User: The target is flagellar assembly factor FliW from Actinomycetes.

Target sequence: MSAATPETADVPVTEPAAVLTFLDPPPGLGHLDRFALTPIDGAGQLFTLRSVDSPETRLFLLDPEPFFPDYHPHLAAETLSRLGLDTAEQQPATVLVVVHPATEDHPHTANLLAPVVINPATAMAVQTLLEGDDWPLRAPLNAA

Starting nanobody, numbered sequentially: EVQLVESGGGLVQAGGSLRLSCVASGITLNRFGQAWYRQPPGNERDWVATIIEDYTDYADSVKGRFTVSRDNAKNTLYLQMNSLEPEDTATYYCWDVFYEIWGQGTLVTVSS

This is the structural model for those sequences.
Amino acid sequence: MSAATPETADVPVTEPAAVLTFLDPPPGLGHLDRFALTPIDGAGQLFTLRSVDSPETRLFLLDPEPFFPDYHPHLAAETLSRLGLDTAEQQPATVLVVVHPATEDHPHTANLLAPVVINPATAMAVQTLLEGDDWPLRAPLNAA
Amino acid sequence: EVQLVESGGGLVQAGGSLRLSCVASGITLNRFGQAWYRQPPGNERDWVATIIEDYTDYADSVKGRFTVSRDNAKNTLYLQMNSLEPEDTATYYCWDVFYEIWGQGTLVTVSS
Repeated sequence: MSAATPETADVPVTEPAAVLTFLDPPPGLGHLDRFALTPIDGAGQLFTLRSVDSPETRLFLLDPEPFFPDYHPHLAAETLSRLGLDTAEQQPATVLVVVHPATEDHPHTANLLAPVVINPATAMAVQTLLEGDDWPLRAPLNAA
Repeated sequence: EVQLVESGGGLVQAGGSLRLSCVASGITLNRFGQAWYRQPPGNERDWVATIIEDYTDYADSVKGRFTVSRDNAKNTLYLQMNSLEPEDTATYYCWDVFYEIWGQGTLVTVSS
């Protein structure tokens, strides 16, 4: 009787993965600029971001709105221009933030200072450092 | 050995309740988050619920009837299922987001 569960089950995929092309490799990730963005939940609020060229390199991203409803960062005009989002007739940018899973010493946090900004029409992306109002680099996910 | 083991499935009449458990060994569940999925007979695996700390979210078909929770001291994930309907019949799986591992599944059958 063959009862083995398939060993190589991929992460659950409810929608096709998008492949993002980063204008610059995200900081700390060397020369990697192509990443598959895959929703982990059916609500499309939690994602993995996995390098196409080096699949062991994986980050978590989330939609900040349910966790940080006051998070409305002002994106620099230069950033929007590089992404092709500098005209009034284009779709709004998609903004996701990197999540740092908890360790023994720290809770789960999100990087609100350096969001990942995506042109949804082209799948071009950049991780950009915000200026002006200082958003926290390590915002706890369960802050009241 | 690293594994997730679901339990608590069984046969229940429509309108009834069950609580599923998913016990982790070899890993800790508080590293990040978990999800419940289900696979109806002859169908693909569907997302049911996600939990990360105090954040929870649910598929529309189960909102208000199912509750996900976690007990870190027992290293156990739970799914409380109320007001069960025949379409809830499925094998239920837990999934750990950080370690990317599946449990073996527990069968829930809801009779009319």

Model: All structures and outcomes here are computed predictions, not measurements.

User: Is N30T with R31F a predicted gain of affinity for the binder?

Model: No, predicted affinity falls sharply. In CDR1, N30 only grazes target H108, while R31 hydrogen-bonds to the backbone of target A102. Phenylalanine's side chain cannot do that, but the variant has no reliable pose to confirm a cause.

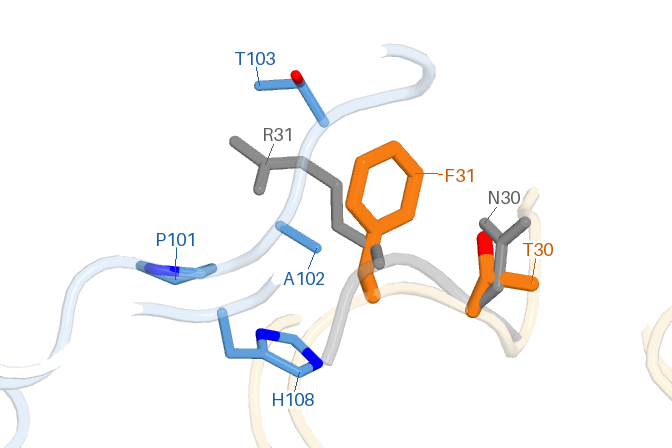
R31F and N30T near target A102 and H108, with old side chains gray, new ones orange and target residues blue. These views use one predicted model apiece and draw its polar contacts as dashes; only those that persist from model to model count as bonds in the text.

User: Suppose someone swaps in E100V. Is that an upgrade?

Model: No, a large predicted downgrade. E100 in CDR3 forms salt bridges with target R50 and R58. Losing its charge may be why no convincing complex emerges.

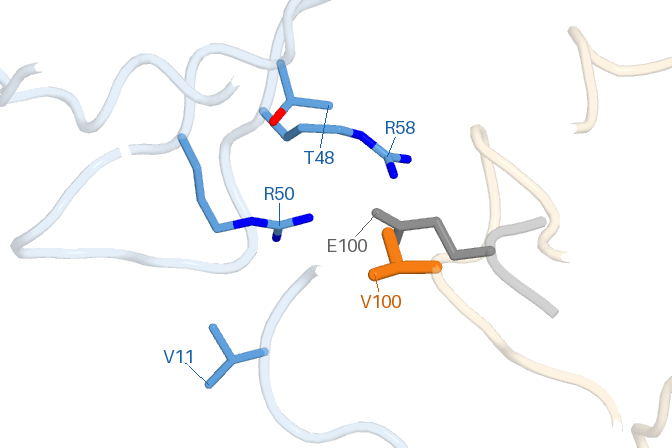
E100V near target R50 and R58.

User: Would R31L with Y55W strengthen the grip?

Model: No, the modelled grip is much weaker. Leucine cannot make R31's side-chain bond, and tryptophan enlarges Y55, a CDR2 residue that hydrogen-bonds to target Q45 and rests against F67. The pose is too uncertain to blame either.

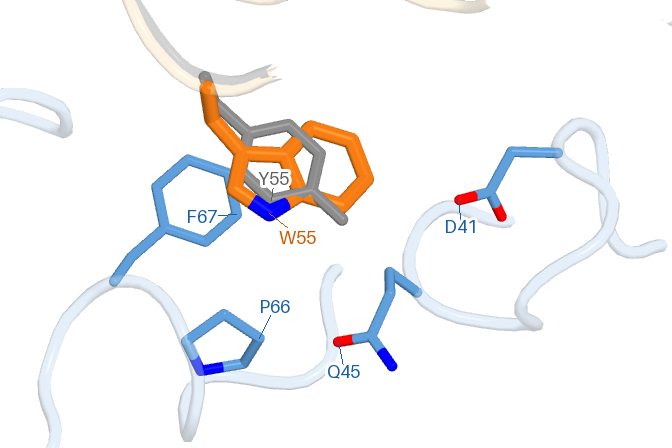
Y55W near target Q45 and F67.

User: Is D57S a gain-of-affinity mutation?

Model: Yes, predicted affinity improves, and this variant becomes the incumbent. D57 in CDR2 sits near target D41, another negative charge. Neutral serine only brushes target D41 and Q45, so the gain probably comes from relieving repulsion.

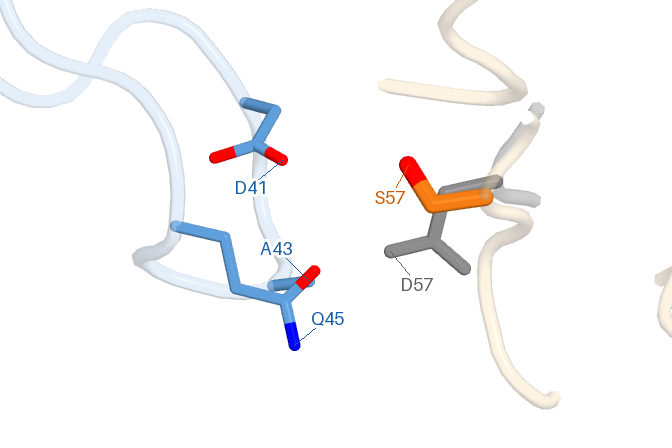
D57S near target D41 and Q45.

User: Would V97L with F98N be an upgrade on that incumbent?

Model: No, a predicted downgrade. In CDR3, V97 contacts target I40, L46 and F60, while leucine keeps only I40. N98 retains the backbone bond to target R58 but loses the ring's contacts with F60 and P101. Less hydrophobic burial is the likely cost.

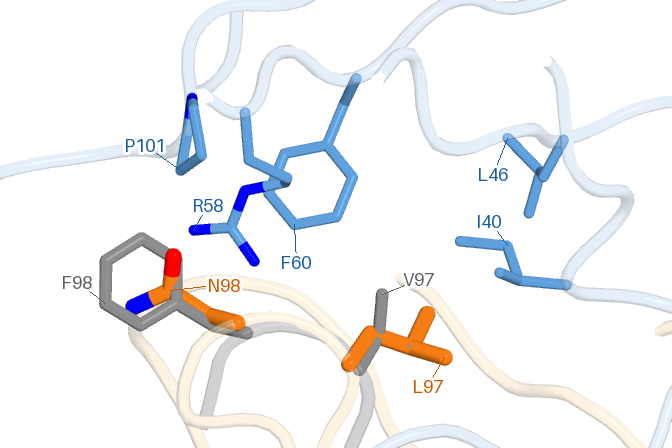
F98N and V97L near target I40, L46, R58, F60 and P101.

User: Would N30A with R31I tighten the hold?

Model: No, it loosens in the model. Position 30 stays peripheral. I31 bonds through its backbone to target A102 and H108, which apparently does not make up for arginine's side-chain bond.

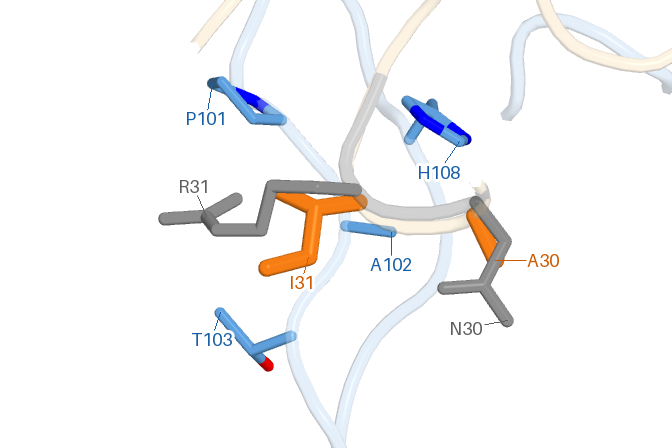
R31I and N30A near target A102 and H108.

User: Does E53L with E100W gain affinity?

Model: No, computed affinity drops steeply, and no dependable pose remains. Leucine cannot reproduce E53's hydrogen bond from CDR2 to target H108, nor tryptophan the salt bridges to target R50 and R58. Either loss could matter.

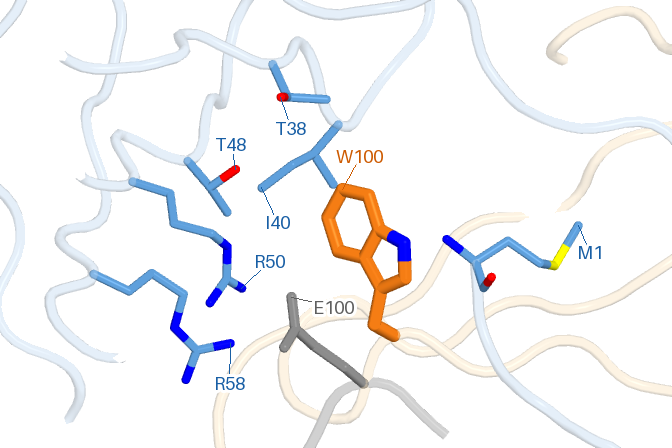
E100W near target R50 and R58.

User: Suppose N30I and E53D go in. An upgrade?

Model: Yes, a predicted upgrade, and both carry forward in the new incumbent. I30 still just skims target A102 and H108. The shorter D53 keeps the hydrogen bond to H108 with less surface contact. These contacts do not explain the gain.

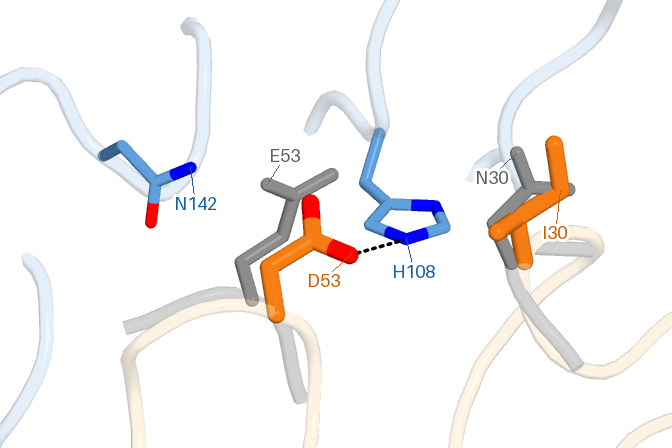
E53D and N30I near target H108 and N142.

User: Would Y55V with F98V strengthen the grip?

Model: No, the predicted grip weakens greatly. V55 still meets target F67 but cannot bond to Q45, and V98 loses target F60. Binder R31 and D53 also lose hydrogen bonds. Small side chains seem poor substitutes for these rings.

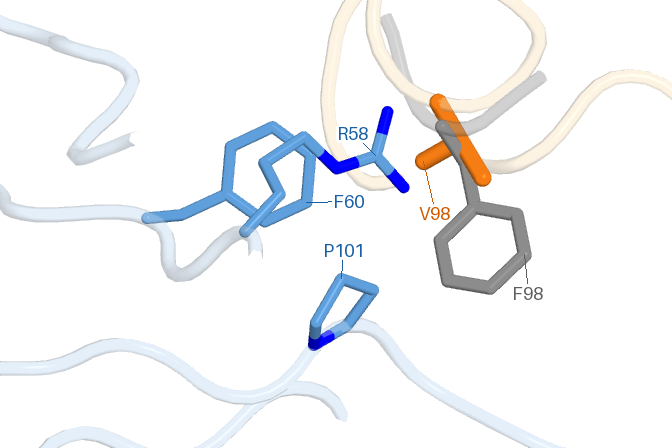
F98V near target R58, F60 and P101.

User: Is G33A with I52L a gain of affinity?

Model: Yes, computed affinity improves, and both join the incumbent. Position 33 has no stable target contact either way. In CDR2, I52 touches target L46, while leucine also reaches H108 and L141. The pose shifts, and binder Y55 gains a bond to target D41. Broader packing plausibly helps, though neither mutation is tested alone.

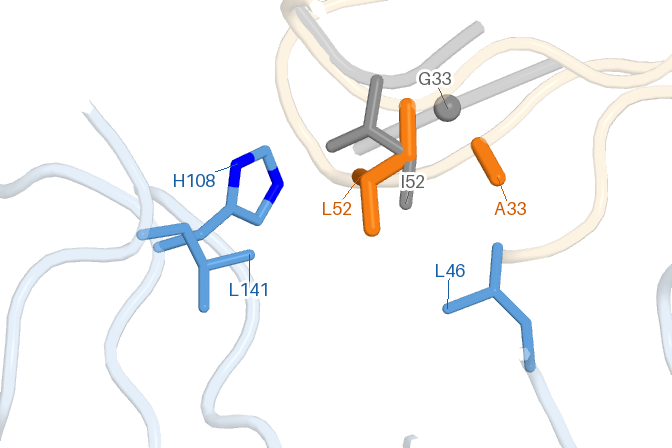
I52L and G33A near target L46, H108 and L141.

User: Would F32S be an upgrade?

Model: No, a modelled downgrade. F32 in CDR1 nestles against target F60, V99, P101 and H108. Serine leaves only a backbone bond to H108, and the binder shifts, breaking R31's bonds to target A102. The ring appears to anchor this loop.

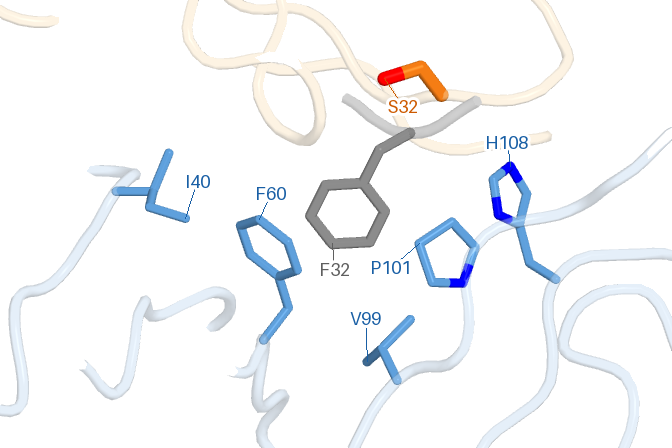
F32S near target F60, V99, P101 and H108.

User: Would F32E with Y55F firm up binding?

Model: No, predicted binding is far weaker. Glutamate also forfeits F32's packing, and its charge ill suits that largely nonpolar patch. F55 still touches target Q45 and F67 but loses L46 and, lacking a hydroxyl, the bond to D41.

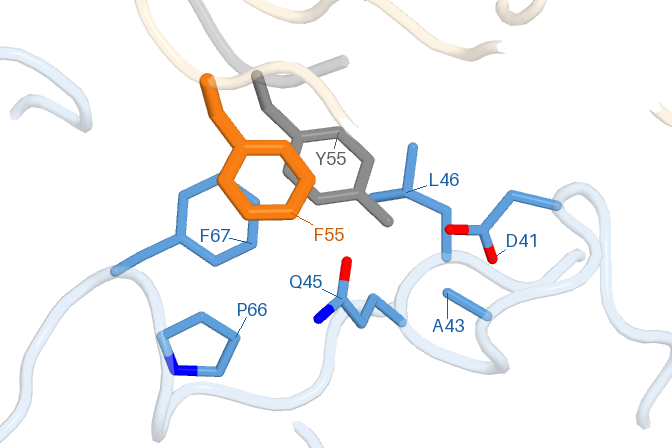
Y55F near target D41, Q45, L46 and F67.

User: Is L52Q a gain-of-affinity mutation?

Model: No, predicted affinity falls a long way. Glutamine keeps target L46 and hydrogen-bonds to H108, but loses L141, while binder D53 loses its own bond to H108. A polar group here seems to sacrifice packing and displace a neighbor's bond.

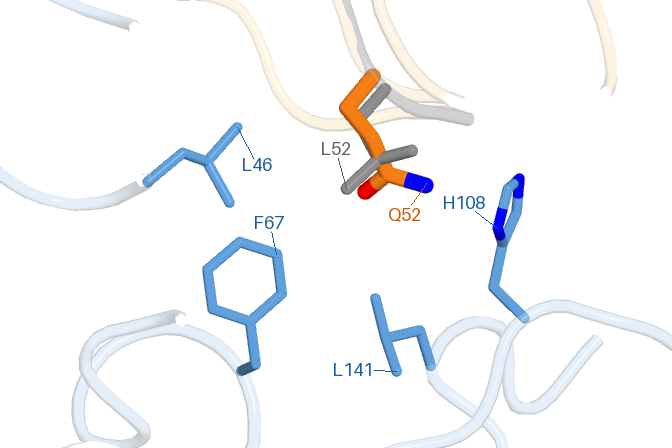
L52Q near target L46, H108 and L141.

User: Suppose someone tries R31Y with Y55T. An upgrade?

Model: No, a large computed downgrade. Y31 adds contacts along target A102, T103 and E104, but T55 keeps only target F67. As the pose shifts, binder F32 and D53 lose contacts with target H108. The new contacts apparently cannot offset these losses.

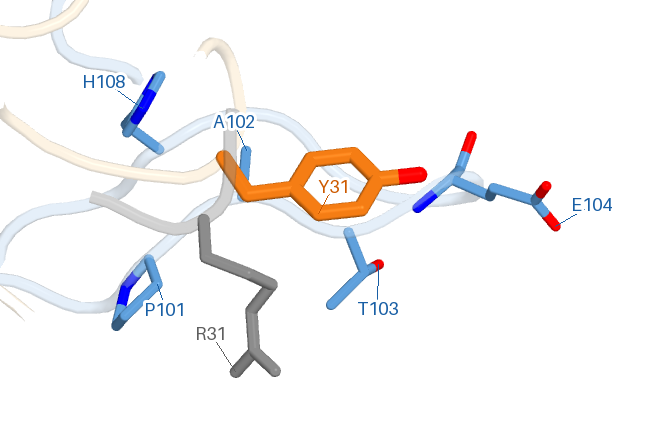
R31Y near target A102, T103 and E104.

User: Would L52S with V97P strengthen the grip?

Model: No, the modelled grip is far weaker. S52 loses target L46 and L141 and scarcely reaches H108. P97 keeps target I40 and adds a backbone bond to R58, but loses F60. The binder shifts, perhaps because both hydrophobic patches lose cover.

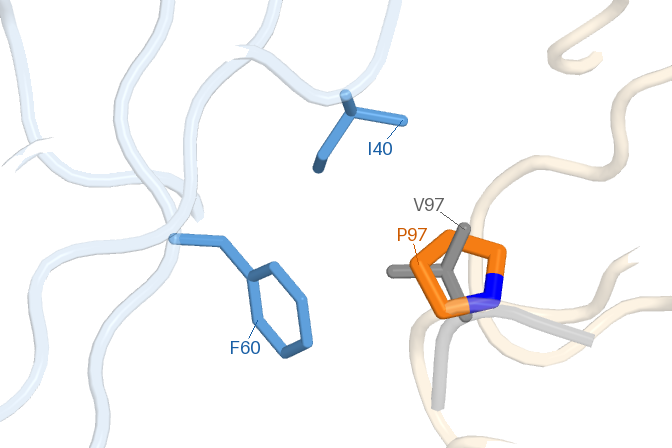
V97P near target I40 and F60.

User: Does R31N with S57G gain affinity?

Model: No, predicted affinity declines. N31 preserves both bonds to target A102 and adds a backbone bond to H108. Glycine loses the bond that S57 makes to target D41 in the incumbent. That may be the cost, though losing arginine could also matter.

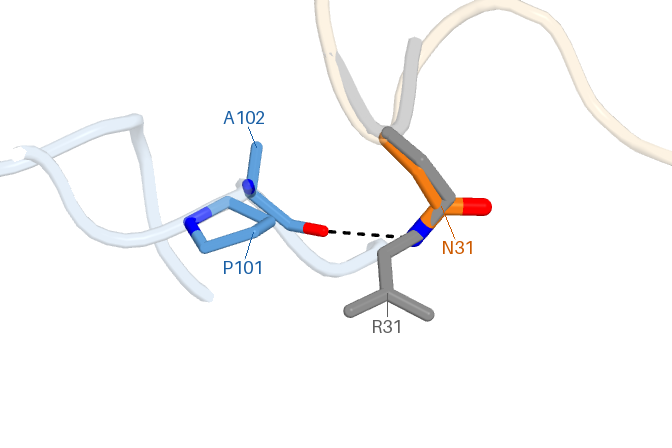
R31N near target P101 and A102.

User: Would Y55N with E100Q be an upgrade?

Model: No, a large predicted downgrade. N55 keeps target F67 but loses D41, Q45 and L46. Q100 makes a hydrogen bond to target R50 in place of the salt bridges to R50 and R58. Polarity alone seems not to replace tyrosine's reach and glutamate's charge.

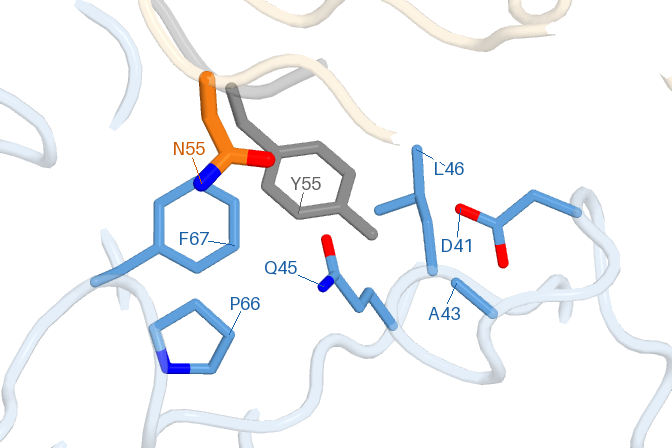
Y55N near target D41, Q45, L46 and F67.

User: Would D53T with S57K tighten the hold?

Model: No, the computed hold weakens greatly. T53 loses the bond to target H108. Lysine might seem suited to target D41, but it lies against A43 instead, giving up serine's bond. Binder L52 and Y55 also lose target L46, so the disruption appears to spread through CDR2.

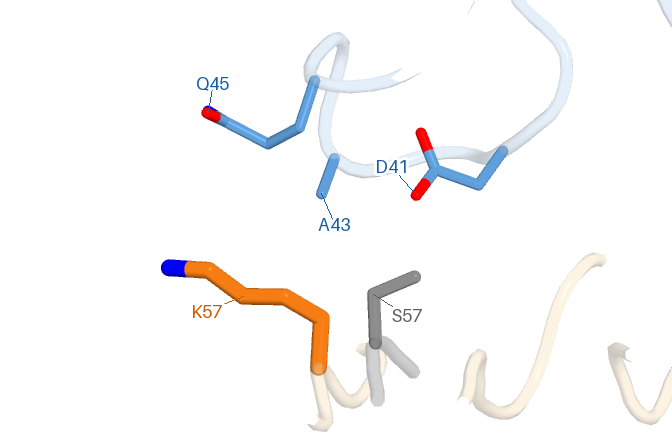
S57K near target D41, A43 and Q45.

User: Which design is best overall?

Model: The incumbent carrying N30I, G33A, I52L, E53D and D57S. It is predicted to bind far better than the start, with a confidently modelled interface.

Final sequence: EVQLVESGGGLVQAGGSLRLSCVASGITLIRFAQAWYRQPPGNERDWVATILDDYTSYADSVKGRFTVSRDNAKNTLYLQMNSLEPEDTATYYCWDVFYEIWGQGTLVTVSS

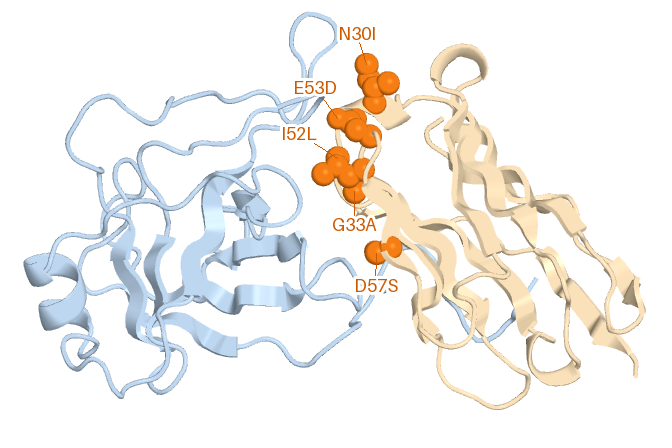
The whole final complex, with the target pale blue, the binder pale orange and side chains that differ from the start as orange spheres.

User: What does this target want from a binder?

Model: The predictions favor a hydrophobic center: binder F32 and F98 against target F60 and P101, V97 against target I40 and F60, and L52 against target L46, H108 and L141.

Around it, they favor matched polar partners: an acid at binder 100 for target R50 and R58, arginine at 31 for the backbone of target A102, and aspartate at 53 for target H108. Near target D41, they favor serine at 57 and tyrosine at 55, whose ring also covers target Q45, L46 and F67.

They argue against a negative charge beside target D41, small or polar replacements in the hydrophobic center, and neutralizing binder E100. Single mutations support the preferences at 32, 52, 57 and 100, while the others rest on paired mutations and are less certain.